# Mutations in a nanobody modelled against cold shock-like protein CspD

A tryptophan, the only one in cold shock-like protein CspD, lay on a strand of the target site. Tyrosine, phenylalanine and histidine rings shared that surface with it, along with lysines and acidic residues.

Target sequence: MQIGTVKWFNNAKGYGFILSDECDEELFAHFSAIVMEGYKSLKAGQAVKFEIQQGPKGLHAINIQPTET

Starting nanobody (VHH): QVQLAETGGGLVQPGGARTLSCAASESISSFYILGWYRQAPGKPRELVAEIFDEDRTHYGDSLKGRFTISRDNAANTVNLQMNNLAPEDTALYYCNAVGFKRSIEYEYWGQGTQVTVSS

In silico complex, binder last:
Amino acid sequence: MQIGTVKWFNNAKGYGFILSDECDEELFAHFSAIVMEGYKSLKAGQAVKFEIQQGPKGLHAINIQPTET
Amino acid sequence: QVQLAETGGGLVQPGGARTLSCAASESISSFYILGWYRQAPGKPRELVAEIFDEDRTHYGDSLKGRFTISRDNAANTVNLQMNNLAPEDTALYYCNAVGFKRSIEYEYWGQGTQVTVSS
Repeated sequence: MQIGTVKWFNNAKGYGFILSDECDEELFAHFSAIVMEGYKSLKAGQAVKFEIQQGPKGLHAINIQPTET
Repeated sequence: QVQLAETGGGLVQPGGARTLSCAASESISSFYILGWYRQAPGKPRELVAEIFDEDRTHYGDSLKGRFTISRDNAANTVNLQMNNLAPEDTALYYCNAVGFKRSIEYEYWGQGTQVTVSS
């Protein structure tokens, strides 16, 4: 499980990118990989935890969850 | 500059089927997300279907499982199979391709192809 910050996320289109705090990687994030109740959305600067998966075009974030505050 | 060209539109009778095709001027495998959108007069553009991660798909909520997106890497096309068409499917259908370079989005649109379902 990695920790990072949402770089940007377009909620209308359902995708964006996450910056990992634990490695120097930018990860593609699709809304289908977000684990939350209701409408799945993220916002820039939001703290998240996630797993890294190797995709065909590069690294993807999966099991994306807001961190507790 | 990437060019996207839609074909396959036209007049269709209710209950009919149609396949739209989108040809790209460079390899479609270079894009993260390939999709089809539509816009009816007086309405906002809405997602019809997208394909990402090579073979993962997502569809707009209003389509009721009637539409299927696919890609053909050999023909370099993205296709939309539409079945059981109804008058509410009348719209200008756009091909869309999205790529990223270091998380910077590059997005391209076709000119659109009209699908008209007679009432």

All structures and outcomes here were computed, and none was measured. Residues are numbered sequentially along each chain, not by an antibody scheme. Each mutant was made from and compared with the parent, meaning the best design up to that point.

## Alanine in place of Ser29

Alanine in place of Ser29, in the binder's CDR1, left the predicted stability about the same. Serine had hydrogen-bonded through its backbone to target Lys57, whereas alanine only grazed that residue. The bond apparently contributed little, and the starting design remained the parent.

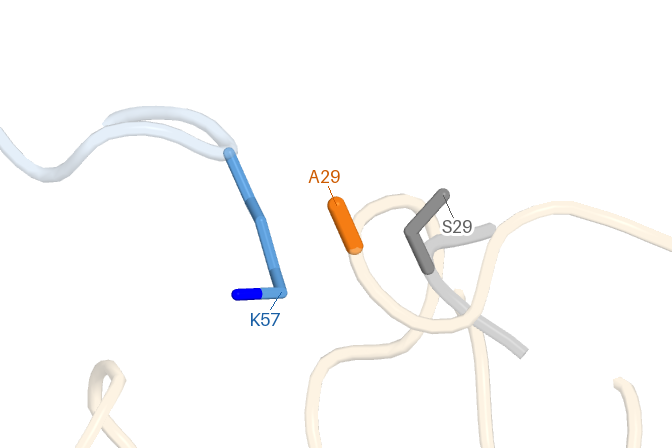
Alanine (orange) in place of binder Ser29 (gray), with target Lys57 (blue). Dashes in these pictures mark polar contacts in a single prediction; the description keeps to bonds found in a majority of the models.

## Tyrosine in place of His58

The calculation was indifferent to tyrosine in place of His58, in the binder's CDR2. Both side chains rested against target Phe31, suggesting that either flat ring could serve there and that the larger one added nothing. Histidine was kept.

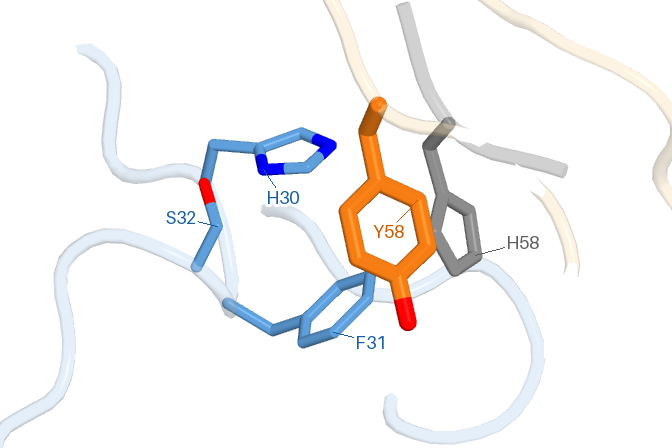
Tyrosine in place of binder His58, with target His30, Phe31 and Ser32.

## Phenylalanine in place of Tyr32

Phenylalanine in place of Tyr32, in the binder's CDR1, was predicted to stabilize the complex. Tyrosine had lain against target Phe28 and Lys57 and hydrogen-bonded to the Lys57 backbone. Phenylalanine gave up that bond, kept both packing contacts and also reached target His60. Nearby, binder Phe52 gained contact with target Phe28 and His60, and binder Asp53 with target Gly55.

A hydroxyl sheds water when it enters an interface, and a hydrogen bond does not always repay that cost. Removing this one may have let the rings settle together. The mutant became the parent.

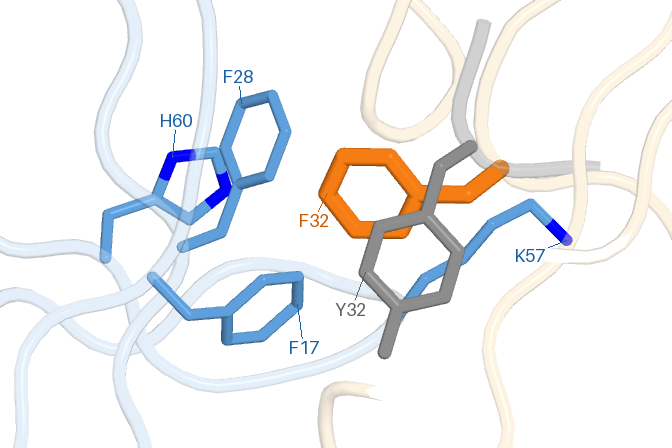
Phenylalanine in place of binder Tyr32, with target Phe17, Phe28, Lys57 and His60.

## Aspartate in place of Ser29

Aspartate in place of the binder's Ser29 made no appreciable difference to the prediction. The backbone hydrogen bond to target Lys57 persisted, but the new carboxylate formed no salt bridge with the lysine. Together with the alanine result, this suggested that the side chain mattered little here. The parent was unchanged.

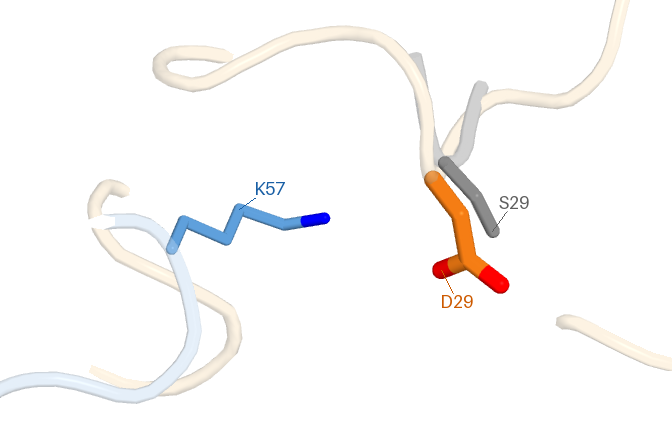
Aspartate in place of binder Ser29, with target Lys57.

## Aspartate in place of Glu107

Aspartate in place of Glu107, in the binder's CDR3, was disfavored by the calculation. Glutamate had formed a salt bridge with target Lys13, while aspartate held no steady contact. With the same charge but one methylene fewer, it probably could not reach. The contacts of binder Phe52 with target His60 and binder Asp53 with target Gly55 also disappeared. Glu107 was retained.

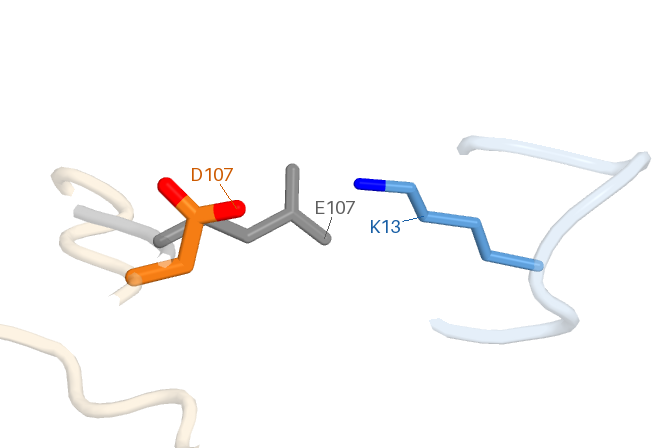
Aspartate in place of binder Glu107, with target Lys13.

## Leucine in place of Phe31

Leucine in place of the binder's own Phe31, in CDR1, was predicted to destabilize the complex. Either residue only brushed target Lys57, so direct contacts did not explain the result. Elsewhere, binder Phe52, Asp53 and His58 lost their respective contacts with target His60, Gly55 and His30. The ring may have helped support the binding loops, and it was kept.

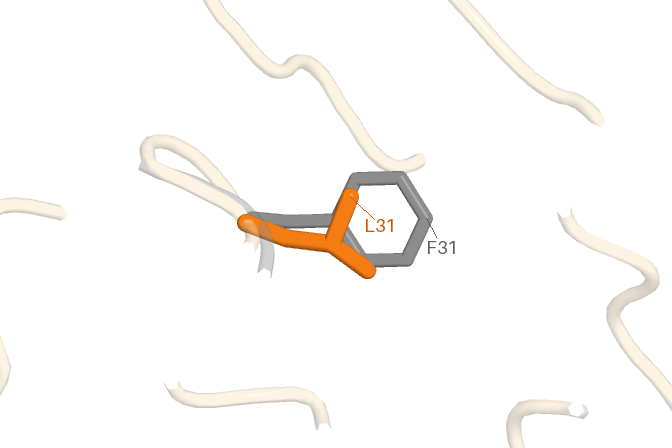
Leucine in place of binder Phe31, with no target residue near enough to draw.

## Aspartate in place of Arg102

The calculation disfavored aspartate in place of Arg102, in the binder's CDR3. Arginine had lain against target Glu26 and formed a salt bridge with it. Aspartate made only glancing contact with target Lys7 and Glu26, and its negative charge was presumably unwelcome near the glutamate. Binder Phe52 also parted from target Phe28 and His60, and binder Asp53 from target Gly55. The mutation was dropped.

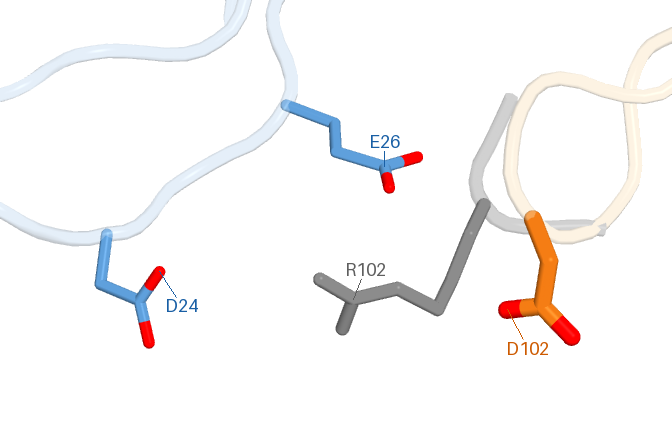
Aspartate in place of binder Arg102, with target Asp24 and Glu26.

## Tryptophan in place of Phe32

With tryptophan in place of the binder's Phe32, the mutant came out about level with the parent in the calculation. The larger ring still met target Phe28 and Lys57, and it exchanged His60 for Phe17 and Gly58. However, the contacts that binder Phe52 and Asp53 had gained alongside Phe32 were lost. Gains and losses may have cancelled, and phenylalanine stayed.

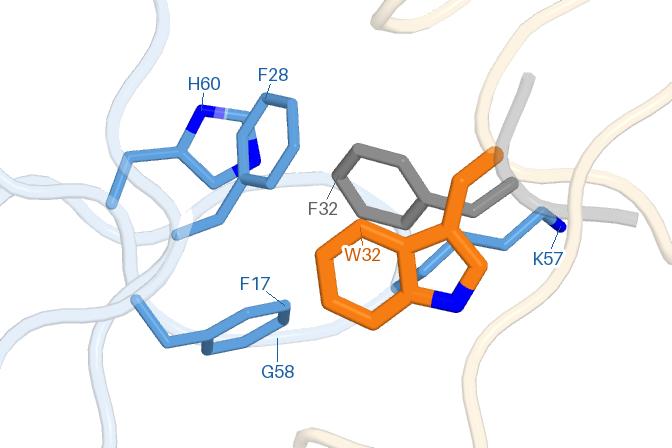
Tryptophan in place of binder Phe32, with target Phe17, Phe28, Lys57, Gly58 and His60.

## Arginine in place of His58

Arginine in place of the binder's His58 was predicted to destabilize the complex. In this parent, histidine touched target His30 and Phe31. Arginine kept Phe31 and hydrogen-bonded to the backbone of target Lys13, but left His30. Binder Glu50 also lost its hydrogen bond to His30, while binder Ile33 and Asp53 separated from target Phe28 and Gly55, respectively. A compact ring, whether histidine or tyrosine, seemed to fit better than a long charged chain. His58 remained.

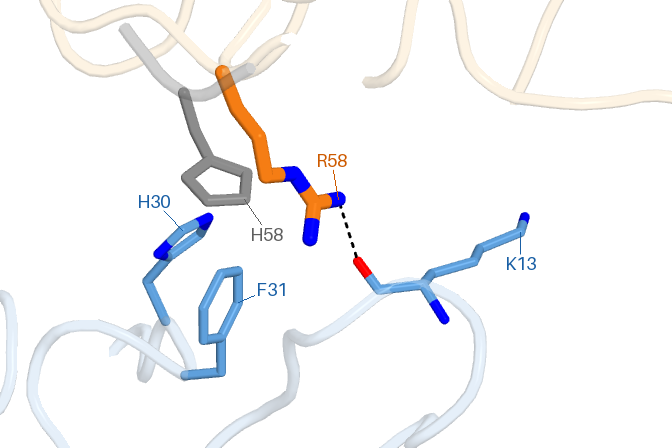
Arginine in place of binder His58, with target Lys13, His30 and Phe31.

## Isoleucine in place of Phe52

The calculation favored isoleucine in place of Phe52, in the binder's CDR2. Phenylalanine had contacted target Phe28, His30 and His60, and isoleucine kept the first two. Binder Arg56 gained a hydrogen bond to target His60 and binder Asp53 came against target Lys57, although binder His58 lost touch with target Phe31.

The smaller, branched side chain may have preserved the useful hydrophobic packing while making room for a polar partner at His60. This mutant, now carrying Phe32 and Ile52, became the parent.

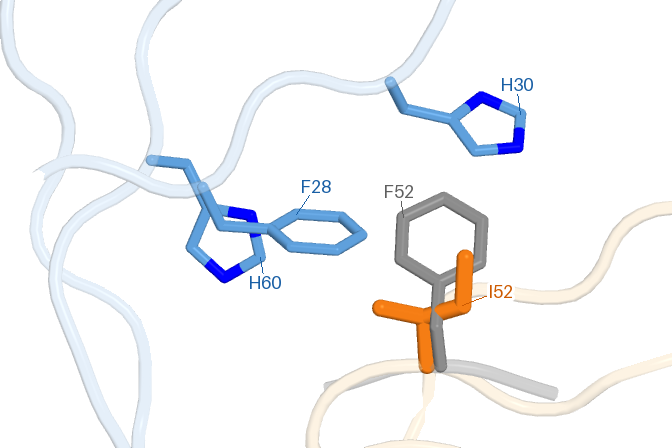
Isoleucine in place of binder Phe52, with target Phe28, His30 and His60.

## Asparagine in place of Phe100

Asparagine in place of Phe100, in the binder's CDR3, was strongly disfavored by the calculation. Phenylalanine had nestled among target Trp8, Tyr15, Phe17 and Phe28. The mutant could not be placed reliably on the target, so its contacts were unknown. A small polar amide was probably a poor substitute for a ring covering four aromatic residues. Phe100 was kept.

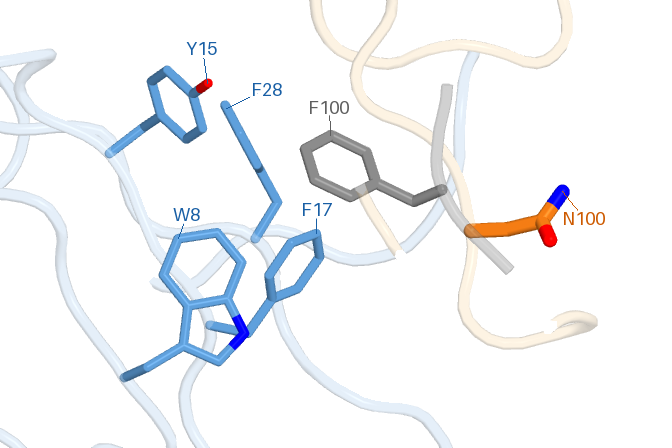
Asparagine in place of binder Phe100, with target Trp8, Tyr15, Phe17 and Phe28.

## Glycine in place of Glu54

Predicted stability hardly moved with glycine in place of Glu54, in the binder's CDR2. Glutamate had leaned on target Pro56 and Lys57 and formed a salt bridge with the lysine. Glycine made no lasting contact, and binder Arg56 lost its hydrogen bond to target Gln53 and its packing against target His60. These interactions may have been worth little, as is common for salt bridges exposed to water. The parent stood.

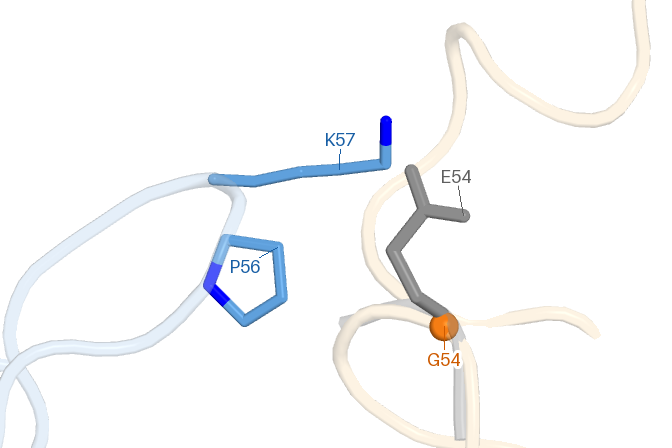
Glycine in place of binder Glu54, with target Pro56 and Lys57.

## Tyrosine in place of Phe32

Tyrosine in place of the binder's Phe32, a return to the starting residue, was predicted to destabilize the complex greatly. It touched target Phe28, Lys57 and His60 as phenylalanine had, and even added a hydrogen bond to His60, so the contacts did not account for so large a loss. The direction agreed with the earlier comparison, however. Since tryptophan had been tolerated in the previous parent, the hydroxyl seemed a likelier cause than bulk alone. Phe32 was retained.

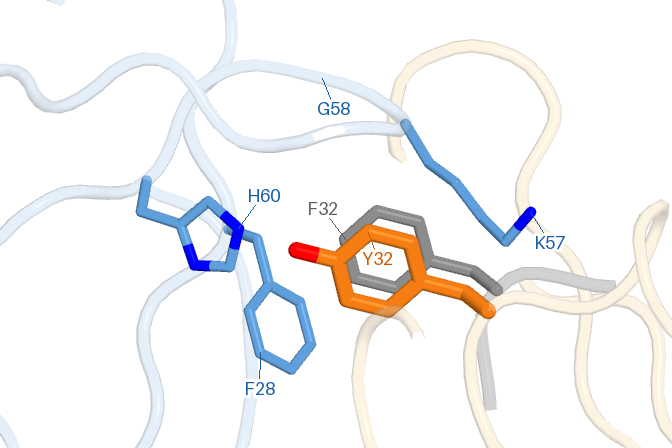
Tyrosine in place of binder Phe32, with target Phe28, Lys57, Gly58 and His60.

## Isoleucine in place of Arg102

Isoleucine in place of the binder's Arg102 was disfavored by the calculation. The packing and salt bridge with target Glu26 gave way to a hydrogen bond from the isoleucine backbone to target Lys7. Both a neutral and an acidic replacement had now fallen short, suggesting that arginine's long, positive side chain was useful in itself. It stayed in the parent.

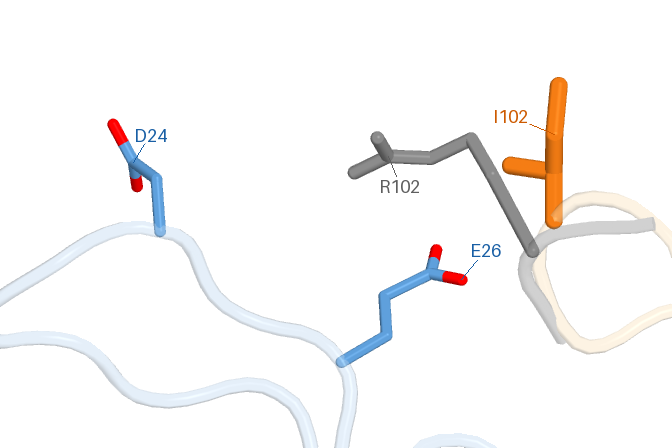
Isoleucine in place of binder Arg102, with target Asp24 and Glu26.

## Arginine in place of Gly99

Arginine in place of Gly99, in the binder's CDR3, was predicted to stabilize the complex. Neither residue made steady contact with the target, leaving no direct explanation. Elsewhere, the backbone of binder Phe31 gained a hydrogen bond to target Lys57, while binder Glu54 lost its salt bridge to that lysine. Replacing a flexible glycine may have steadied the loop beside binder Phe100. The mutant became the parent.

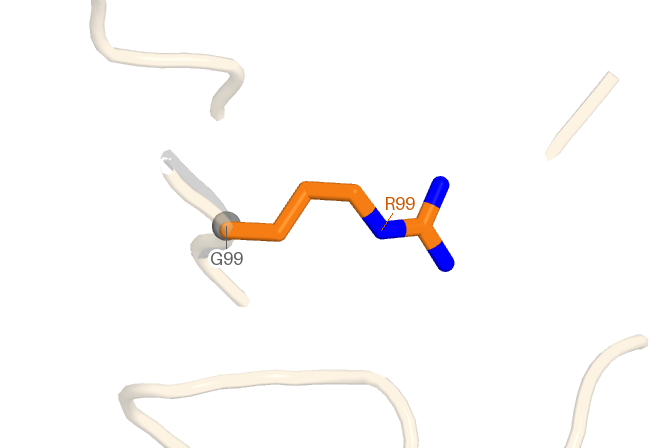
Arginine in place of binder Gly99, with no target residue near enough to draw.

## Lysine in place of Arg56

Lysine in place of Arg56, in the binder's CDR2, was roughly neutral in the calculation. Arginine had hydrogen-bonded to target Gln53 and His60 and rested against His60, whereas lysine kept only the packing. Those hydrogen bonds appeared dispensable in this parent, which cautioned against crediting the earlier Ile52 gain to the His60 bond alone. Arginine remained.

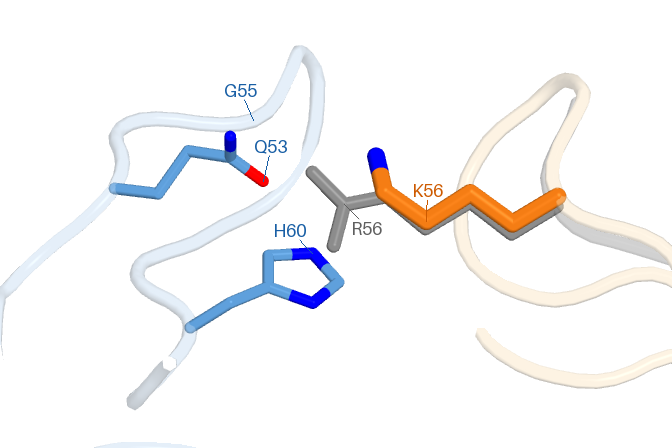
Lysine in place of binder Arg56, with target Gln53, Gly55 and His60.

## Arginine in place of Ile33

The calculation disfavored arginine in place of Ile33, in the binder's CDR1. Isoleucine had spanned target Tyr15 and Phe28, but arginine met only Tyr15. At target Lys57, the salt bridge from binder Glu54 returned and the backbone hydrogen bond from binder Phe31 was lost. A flexible, charged side chain probably covered the aromatic patch less well than a compact hydrophobic one. The mutation was not carried forward.

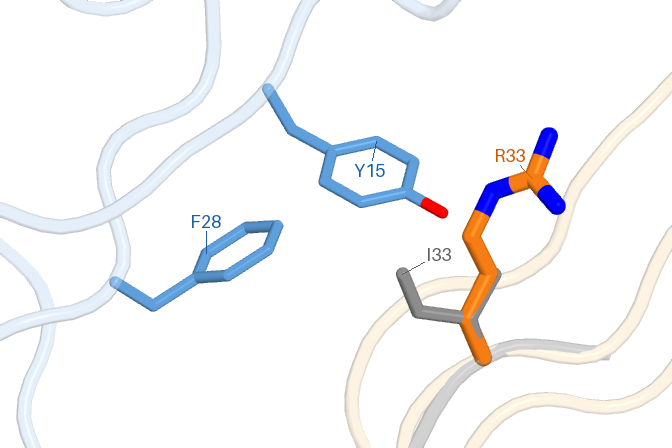
Arginine in place of binder Ile33, with target Tyr15 and Phe28.

## The resulting design

The best design carried phenylalanine in place of Tyr32, isoleucine in place of Phe52 and arginine in place of Gly99. The calculation favored it over the start by a wide margin, and its interface was predicted with confidence.

Final sequence: QVQLAETGGGLVQPGGARTLSCAASESISSFFILGWYRQAPGKPRELVAEIIDEDRTHYGDSLKGRFTISRDNAANTVNLQMNNLAPEDTALYYCNAVRFKRSIEYEYWGQGTQVTVSS

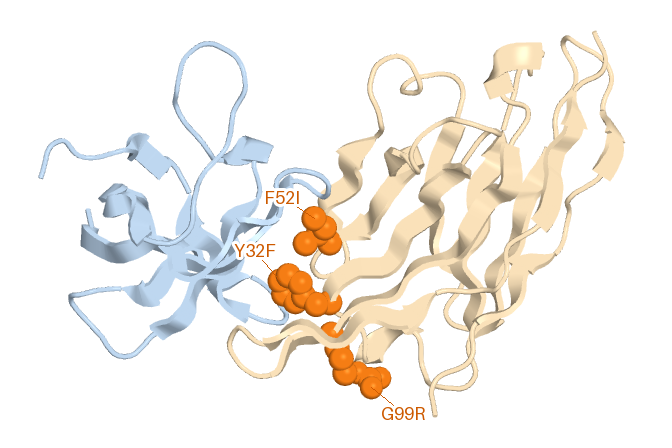
The whole final complex, with the target pale blue, the binder pale orange and the changed side chains of Phe32, Ile52 and Arg99 as orange spheres.

## What the predictions favored in a CspD binder

Above all, the predictions favored hydrophobic cover for the target's aromatic strands. Binder Phe100 supplied a ring against target Trp8, Tyr15, Phe17 and Phe28, and binder positions 32, 33 and 52 also gathered around Phe28. Position 32 did best with an aromatic ring lacking a hydroxyl, while isoleucine suited 33 and 52.

Around that core, the calculation favored complementary charges with enough reach: binder Arg102 against target Asp24 and Glu26, and binder Glu107 against target Lys13. Binder Glu50, Asp53, Ser103 and Glu105 added polar contacts in the final model, but were never mutated, so their importance was untested.

Within the binder, phenylalanine at 31 and arginine at 99 were preferred despite little or no side-chain contact with the target, possibly for loop support. Positions 29, 54 and 56 tolerated the replacements tried, and 58 accepted histidine or tyrosine.

By these predictions, the binder changes most worth avoiding were a small polar residue at 100 and tyrosine at 32. Arginine at 33 or 58, leucine at 31, loss of the positive side chain at 102 and a shorter acid at 107 were also disfavored. An added hydrogen bond was, by itself, a poor guide to predicted stability.